# Fitting a nanobody to a DUF86 domain-containing protein

The target, a DUF86 domain-containing protein from Planctomycetota: MPRDRSDFKYVWDMLEAAKVVTSLTATKTLAEYEADIALRYAVERGVEIIGEAARGVSDDFREKHHNIPWSAIIATRHIIAHEYGDLQHDKLWRIATTHIPSLMTQLEAIIATNPPPRSN

The starting nanobody: QVQLQESGGGLVQPGGSLRLSCAASGDTKNIQRVGWYRQAPGHQRELVAVKALYGPAKYTESVKGRFTISRDNARKMVYLQMNSLKPEDTAVYYCNAEYEDVRNGVWVKRDYWGQGTQVTVSS

The two are predicted to dock like this:
């Protein structure tokens, strides 16, 4: 089984979810986010998907890219499960608007150096 | 905060052995990667060995088969067993820990370093 192909799929899944989270938050304020339960659920699920995909990435791949905070990314889903009230929403908003875009840039660089095979 | 303190350095003849120890204190539960680096006079600090929490140890080529990194999480210790020492292994050896946490909506990533321990290999 080619490990690079398997890891590359998880990185792609992380990138696609990061793009969705960034798109959902790009035109919003914290106040709008806190007031919109559907937006909150969508962002929460996007971040959860990123963490789930990160857990699938091999140890070798994580070491090669240890500048990415793999453990913190995976741990973010635990914060979703334990956060309550305004404090919970503000913290996830901060991750979504500051850390997720930075992660997206790092993942794009990985994809650019290891593009998926062309279908045609 | 994490603090690291190395010990076990010294003077040894070529072919000899030393065991370096690194004691970690403070908020150690979020250490994800430990390593040993070394710096000889006039050179840049270089990686010697690294051990991620969930992965195999990795070594720079010049020490493979001679050095072994290990980690005792219960005792909060990191070790470097150095066998078949050569004059080119002479350097200050530094313990390193990479820390990751999620705190107040921030992905925290920090490197912590010890003060170093001198290893000298000469006849």
């Amino acid at each position: 089984m080619p490990r690079d192909r398997s890891d590359f799929k998880y990185v792609w899944d992380m990138l696609e979810a990061a793009k969705v989270v960034t798109s959902l938050t790009a035109t919003k304020t914290l106040a709008e986010y806190e007031a919109d339960i559907a937006l909150r659920y969508a962002v929460e699920r996007g971040v959860e998907i990123i963490g789930e995909a990160a857990r699938g990435v091999s140890d070798d791949f994580r070491e090669k890219h240890h500048n990415i905070p793999w453990s913190a990314i995976i741990a973010t889903r635990h914060i979703i499960a334990h956060e309550y009230g305004d404090l919970q929403h503000d913290k996830l908003w901060r991750i979504a608007t500051t850390h997720i875009p930075s992660l997206m840039t790092q993942l794009e660089a990985i994809i650019a150096t290891n593009p998926p095979p062309r279908s045609n | 905060q994490v603090q690291l303190q190395e010990s076990g350095g010294g003077l040894v003849q070529p072919g000899g052995s030393l065991r370096l120890s690194c004691a970690a204190s403070g908020d150690t539960k979020n250490i994800q990667r430990v390593g040993w680096y070394r710096q000889a006079p006039g050179h840049q600090r270089e990686l010697v060995a690294v051990k991620a929490l969930y992965g195999p140890a990795k070594y720079t080529e010049s020490v493979k088969g001679r050095f072994t990194i290990s980690r005792d999480n219960a005792r909060k210790m990191v070790y470097l067993q150095m066998n078949s020492l050569k004059p080119e292994d002479t350097a200050v050896y530094y313990c390193n820990a990479e820390y990751e946490d999620v705190r107040n909506g921030v992905w925290v990533k920090r490197d912590y370093w010890g003060q170093g321990t001198q290893v000298t290999v000469s006849s």

The site includes an acidic helix on the target (Asp59, Asp60, Glu63), the following loop (His66 to Pro69), and a largely nonpolar surface between helices (Ala72, Ile73, Ile95, Ile100, Leu103). The nanobody's CDR2 faces the acidic helix, CDR1 reaches target Glu63, His66 and Ser71, and CDR3 covers the loop and nonpolar surface. Numbering is sequential along each chain.

All structures and binding effects here are computed estimates that would need confirming by experiment. Each step mutates the working design, the best nanobody so far.

## The CDR3 contacts and the acidic helix

Q: Binder Val102 rests against target Ala72 and Ala75, while binder Trp107 covers the nonpolar surface and hydrogen-bonds to target Thr76. What do V102M and W107Y do together?

A: The variant ranks far lower and is dropped. It cannot be placed reliably on the target, so its contacts are unknown. Tyrosine may fill tryptophan's space poorly, or methionine may crowd its neighbours.

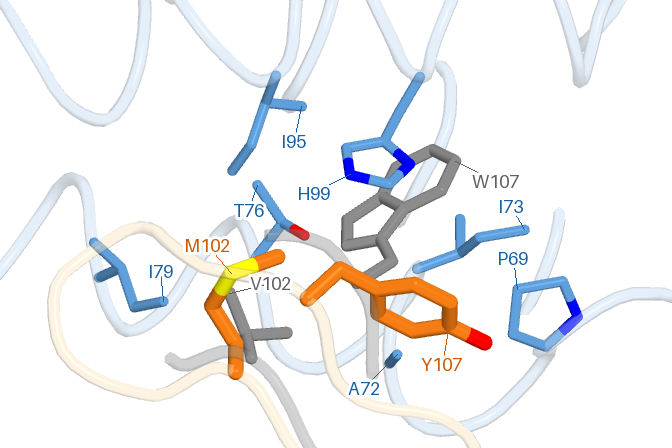
W107Y and V102M laid onto the earlier pose near target Ala72, Thr76 and Ile95, with old side chains gray, new ones orange and target residues blue. The close-ups each come from a single predicted structure, whose polar contacts are dashed; some don't hold up in repeat predictions, and the text doesn't count them.

Q: Gly55 in CDR2 only grazes target Asp59. How does G55N fare?

A: Predicted binding is essentially unchanged, and glycine stays. Asn55 lies against target Asp59 and hydrogen-bonds to its backbone, but that gain may merely repay the cost of taking water away from the amide.

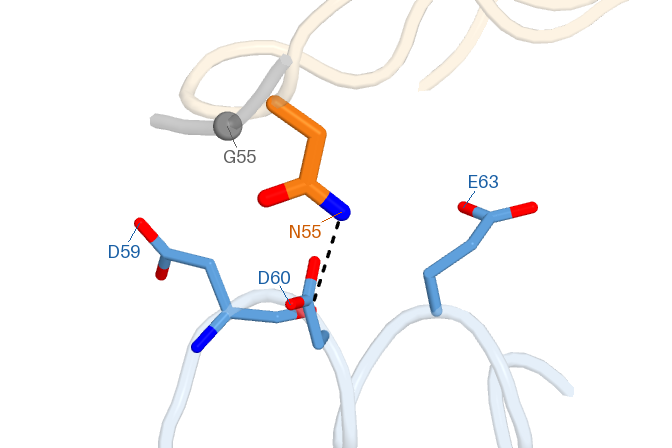
G55N with target Asp59, Asp60 and Glu63.

Q: Neighbouring binder Tyr54 also makes marginal contact with target Asp59. What follows from Y54R?

A: The mutation is expected to enhance affinity and joins the working design. Arg54 sits near the similarly charged target Arg62, which does not explain the gain. Longer-range attraction to the helix's acidic residues might.

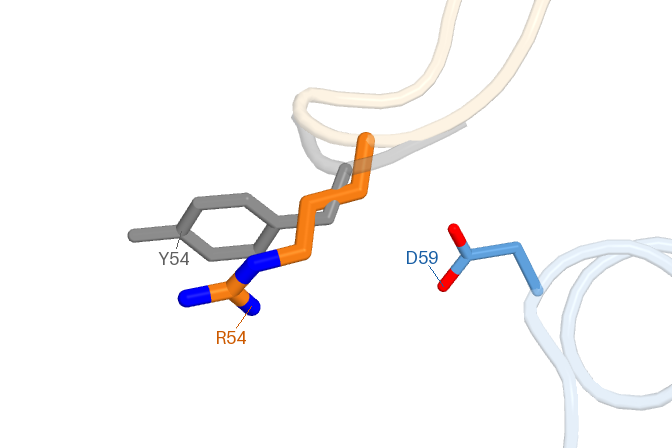
Y54R beside target Asp59.

Q: Arg33 in CDR1 lies against target Glu63 and His66, forming a salt bridge with the glutamate. Asp101 in CDR3 skims target Ala72. What happens with R33T plus D101K?

A: The modelled interaction gets much weaker, and neither is kept. Thr33 has no stable partner and Lys101 remains peripheral, although binder Trp107 gains contact with target Pro69. The lost salt bridge is a plausible cause, but the charge reversal could contribute.

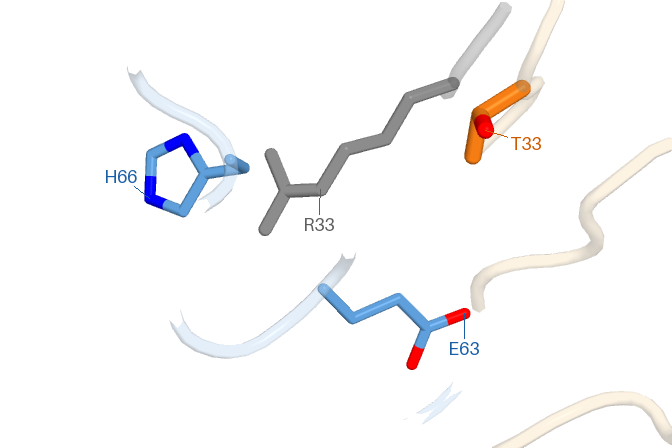
R33T with target Glu63 and His66.

## Polar contacts across the CDRs

Q: Asn104 in CDR3 touches target Lys91, and its backbone hydrogen-bonds to target Arg94. What is the effect of N104D?

A: The variant ranks about level, so the working design stands. Asp104 keeps both contacts, as suits a similarly shaped residue whose hydrogen bond comes from the main chain.

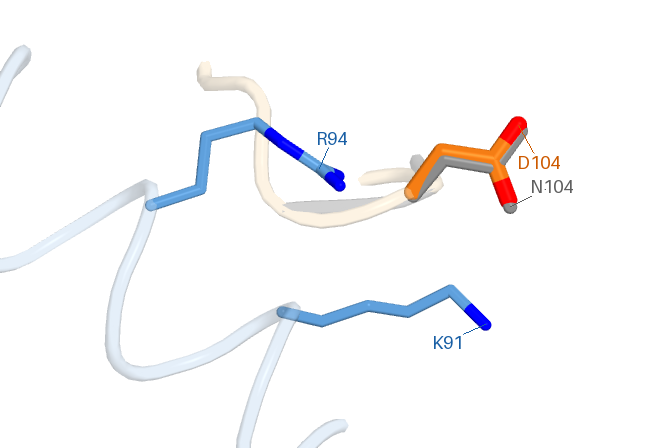
N104D with target Lys91 and Arg94.

Q: Glu100 in CDR3 sits against target Pro69 and Ser71 and hydrogen-bonds to the backbone of target Ser71 and Ala72. What does E100G do?

A: It is predicted to weaken binding greatly and is discarded. No dependable binding geometry emerges. A carboxylate suits the exposed backbone NH groups near the start of a helix, so glycine probably removes an anchor and may also loosen CDR3.

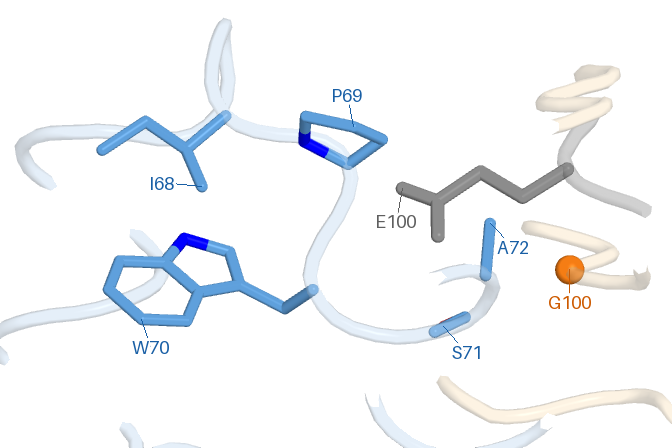
E100G with target residues Ile68 to Ala72.

Q: Binder Arg54 lies close to the positive charge of target Arg62. How does R54D compare?

A: This variant is expected to be a weaker binder, and arginine remains. Asp54 finds no lasting contact. The helix's net negative charge may matter more than its one arginine, which fits the predicted order here: arginine, then tyrosine or aspartate.

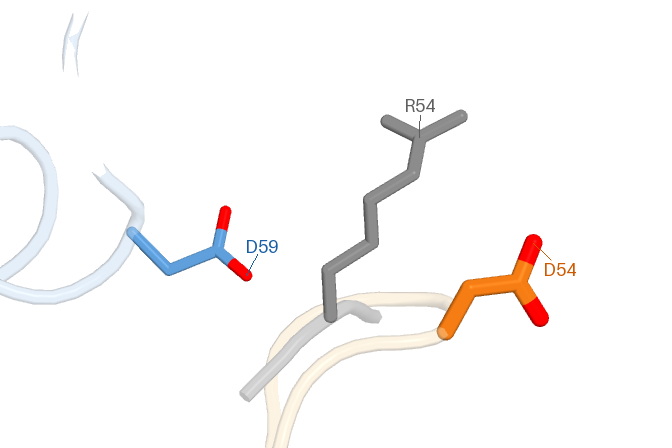
R54D beside target Asp59.

Q: Gln32 in CDR1 touches and hydrogen-bonds to target Ser71, while binder Asp101 brushes target Ala72. What comes of Q32L with D101Q?

A: The pair is expected to reduce affinity and is left behind. Leu32 hardly reaches the serine, and Gln101 stays marginal. Leucine's inability to hydrogen-bond with the hydroxyl is a likely factor, though the mutations are not tested separately.

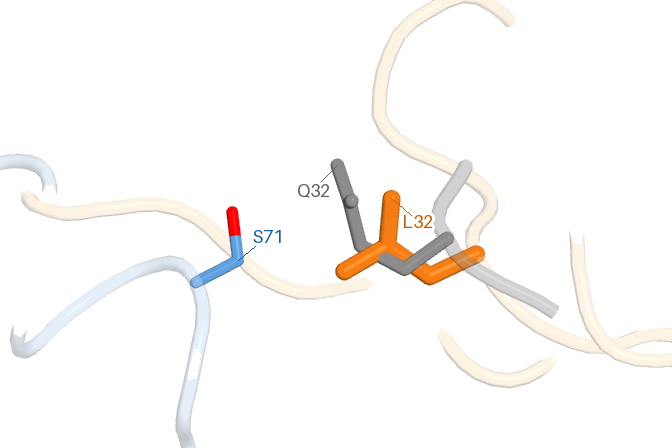
Q32L beside target Ser71.

Q: Lys109 in CDR3 hydrogen-bonds to the backbone of target His66 and lies along target Asn67 and Pro69. Where does K109N rank?

A: It ranks far lower, so lysine is retained. Asn109 keeps only the proline contact, and is probably too short to reach the backbone carbonyl.

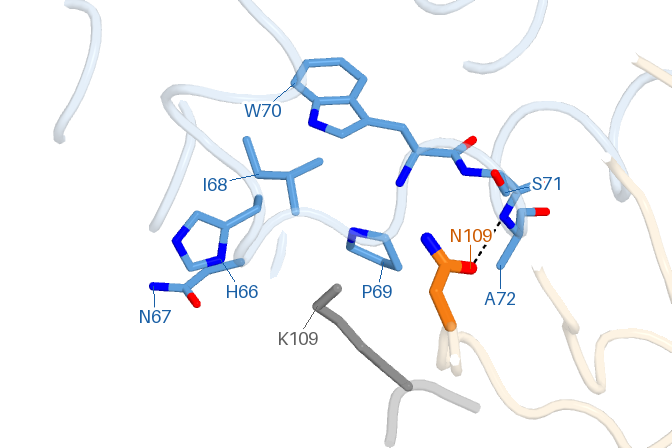
K109N with target residues His66 to Ala72.

## The tips of CDR3 and CDR2

Q: Gly105 in CDR3 lightly touches target Lys91, Arg94, Ile95 and His99. What does G105L change?

A: The modelled interaction gets stronger, and the mutation is carried forward. Leu105 nestles among target Thr76, Leu87, Lys91 and Ile95, and its backbone hydrogen-bonds to target Arg94. It likely fills a nonpolar space that glycine leaves empty.

Its neighbours adjust too. Binder Arg103 gains contact with target Ile79 and a salt bridge to target Glu83, binder Val102 trades target Ile79 for Ser71, and binder Asn104 loses its hold on target Lys91 and Arg94.

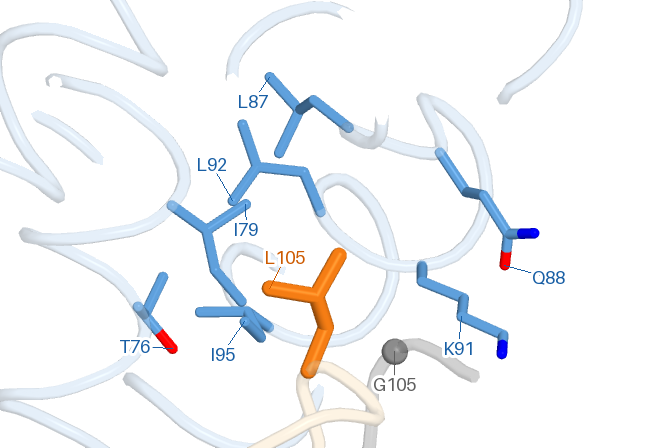
G105L with target Thr76, Leu87, Lys91 and Ile95.

Q: Binder Gly55 still only grazes target Asp59, and Arg110 in CDR3 has no regular target partner. How do G55V and R110Y fare together?

A: They are predicted to strengthen binding, and both enter the working design. Val55 fits against target Asp59 and Glu63, while Tyr110 makes no persistent contact. Binder Gln32, Lys58 and Arg103 lose packing against target Ser71, Glu63 and Ile79, respectively. Valine may cover the carbon portions of the acidic side chains without asparagine's cost in shedding water, but neither mutation can be credited alone.

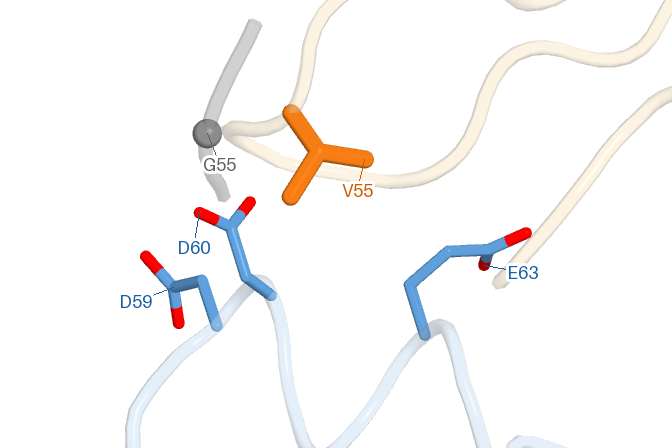
G55V with target Asp59, Asp60 and Glu63.

## Side chains facing target Ser71, Glu63 and Glu83

Q: Binder Glu100 holds the backbone of target Ser71 and Ala72, while binder Asn104 now just brushes target Lys91. What results from E100H with N104W?

A: The variant is expected to be a much weaker binder and is set aside. His100 touches target Pro69 but loses the hydrogen bonds, and Trp104 remains marginal. Binder Lys109 trades its bond to target His66 for contact with Asn67, and binder Leu105 leaves target Leu87. Loss of the carboxylate is the likelier cause given E100G, although tryptophan may contribute.

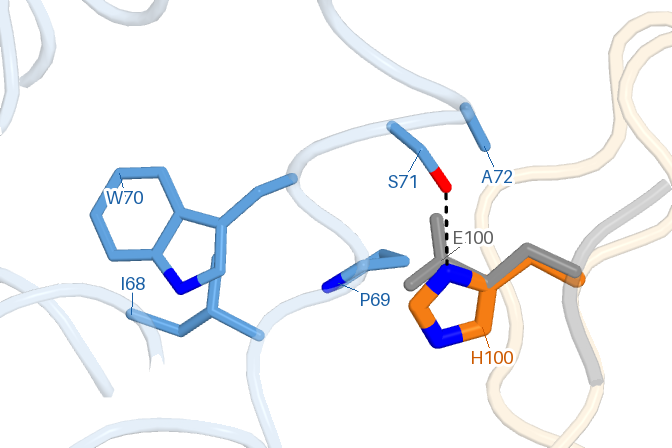
E100H with target residues Ile68 to Ala72.

Q: Binder Arg33 pairs with target Glu63 and leans on target His66. What does R33N do?

A: It is predicted to weaken binding and is not adopted. Asn33 scarcely reaches the histidine. Binder Ala52 and Lys58 now meet target Glu63, the lysine through a salt bridge, and binder Arg54 is no longer near target Arg62. These shifts apparently cannot replace arginine's reach and charge.

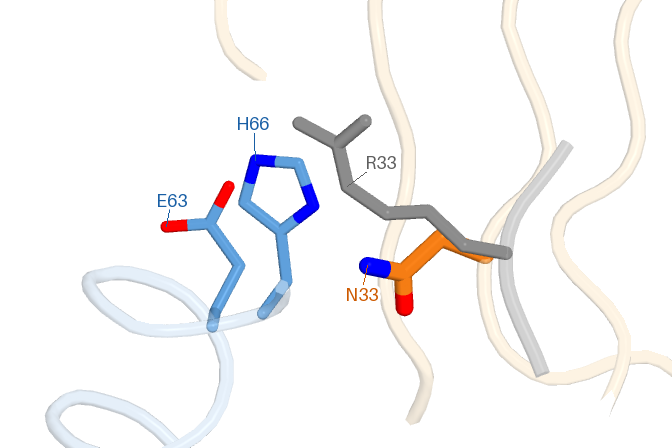
R33N with target Glu63 and His66.

Q: How does R33Y fare in place of the same arginine against target Glu63 and His66?

A: It ranks lower, leaving the working design unchanged. Tyr33 contacts both residues and hydrogen-bonds to the histidine, while binder Ala52 and Lys58 again engage the glutamate. With packing preserved, the missing positive charge is the probable reason.

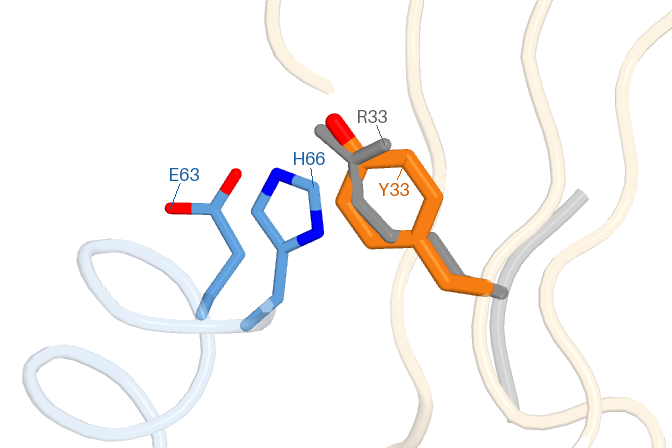
R33Y with target Glu63 and His66.

Q: Arg103 in CDR3 forms a salt bridge with target Glu83. What is the effect of R103I?

A: The mutation is expected to reduce affinity, so arginine stays. Ile103 loses the bridge and only skims target Lys91. Nearby contacts shift: binder Asn104 hydrogen-bonds to that lysine, and binder Leu105 exchanges target Leu87 and Lys91 for Ala75. Both the lost charge pair and the altered packing may matter.

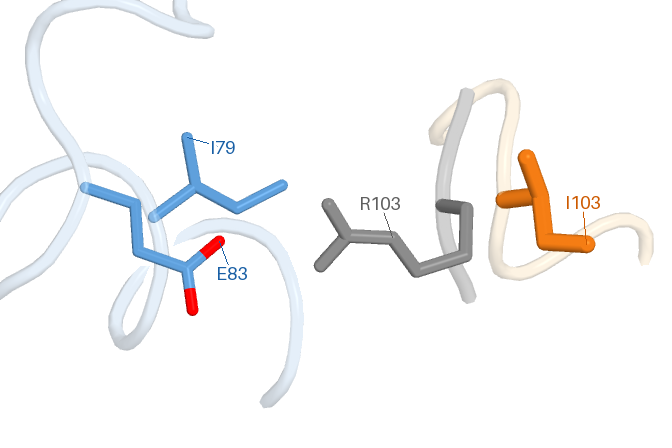
R103I with target Ile79 and Glu83.

Q: Binder Arg103 pairs with target Glu83, and binder Leu105 sits among target Thr76, Leu87, Lys91 and Ile95. What happens when R103I is combined with L105G?

A: The modelled interaction gets far weaker, and both are rejected. Ile103 has no stable partner, and Gly105 makes only glancing contacts. Binder Asn104 and Trp107 regain backbone hydrogen bonds, but binder Glu98 and Glu100 lose their bonds to target His66 and Ala72, respectively. The drop exceeds that of R103I alone, supporting a contribution from leucine's packing.

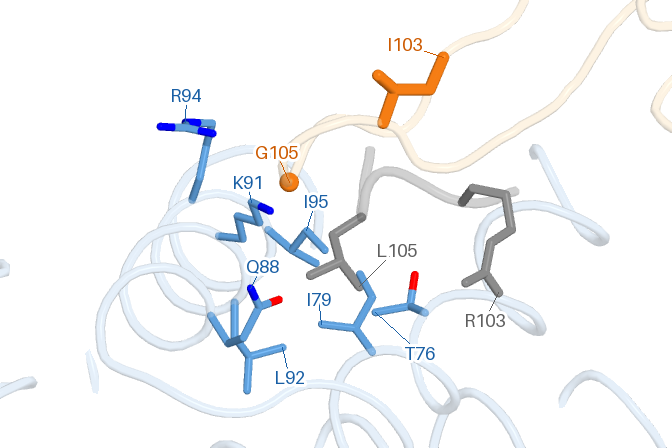
L105G and R103I with target Thr76, Ile79, Lys91 and Ile95.

Q: Binder Arg33 offers both packing and charge at target Glu63 and His66. What follows from R33F?

A: The variant is expected to be a weaker binder and is not kept. Phe33 lies against both residues, and binder Ala52 and Lys58 again meet the glutamate. As with tyrosine, a neutral ring seems unable to substitute for arginine's salt bridge.

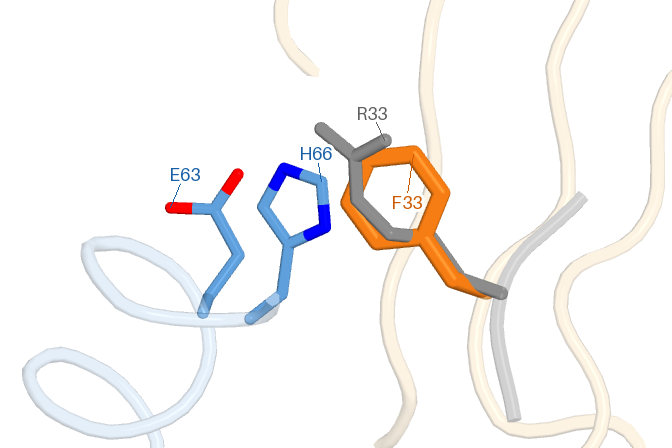
R33F with target Glu63 and His66.

## The whole interface

The best design carries Y54R, G55V, G105L and R110Y. It ranks far higher than the start, and its interface is predicted with confidence.

Its sequence: QVQLQESGGGLVQPGGSLRLSCAASGDTKNIQRVGWYRQAPGHQRELVAVKALRVPAKYTESVKGRFTISRDNARKMVYLQMNSLKPEDTAVYYCNAEYEDVRNLVWVKYDYWGQGTQVTVSS

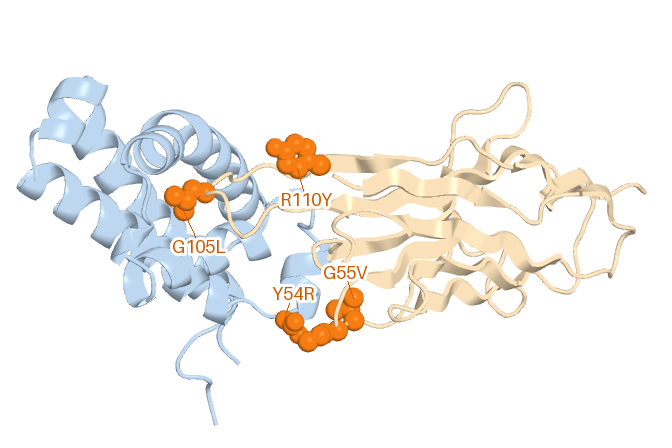
The final complex, with the target pale blue, the binder pale orange and side chains that differ from the start as orange spheres.

The predictions favor large hydrophobic side chains in CDR3: Leu105 against target Thr76, Leu87, Lys91 and Ile95, and Trp107 across the nonpolar surface, where it now also reaches target Val47 and Ile50. Tryptophan's importance is inferred from its contacts and a paired mutation.

Around this core, they favor long polar side chains. Binder Glu100 and Lys109 hold the target's backbone, while binder Gln32 and Glu98 hydrogen-bond to target Ser71 and His66. Binder Arg33, Arg54 and Arg103 form salt bridges with target Glu63, Asp59 and Glu83, respectively, in the final model. Binder Val55 suits the acidic helix, although its benefit is not separated from that of Tyr110.

The changes to avoid, by these predictions, are neutral residues at binder positions 33 and 103, an acid at 54, loss of the carboxylate at 100, and shorter side chains at 105 or 109.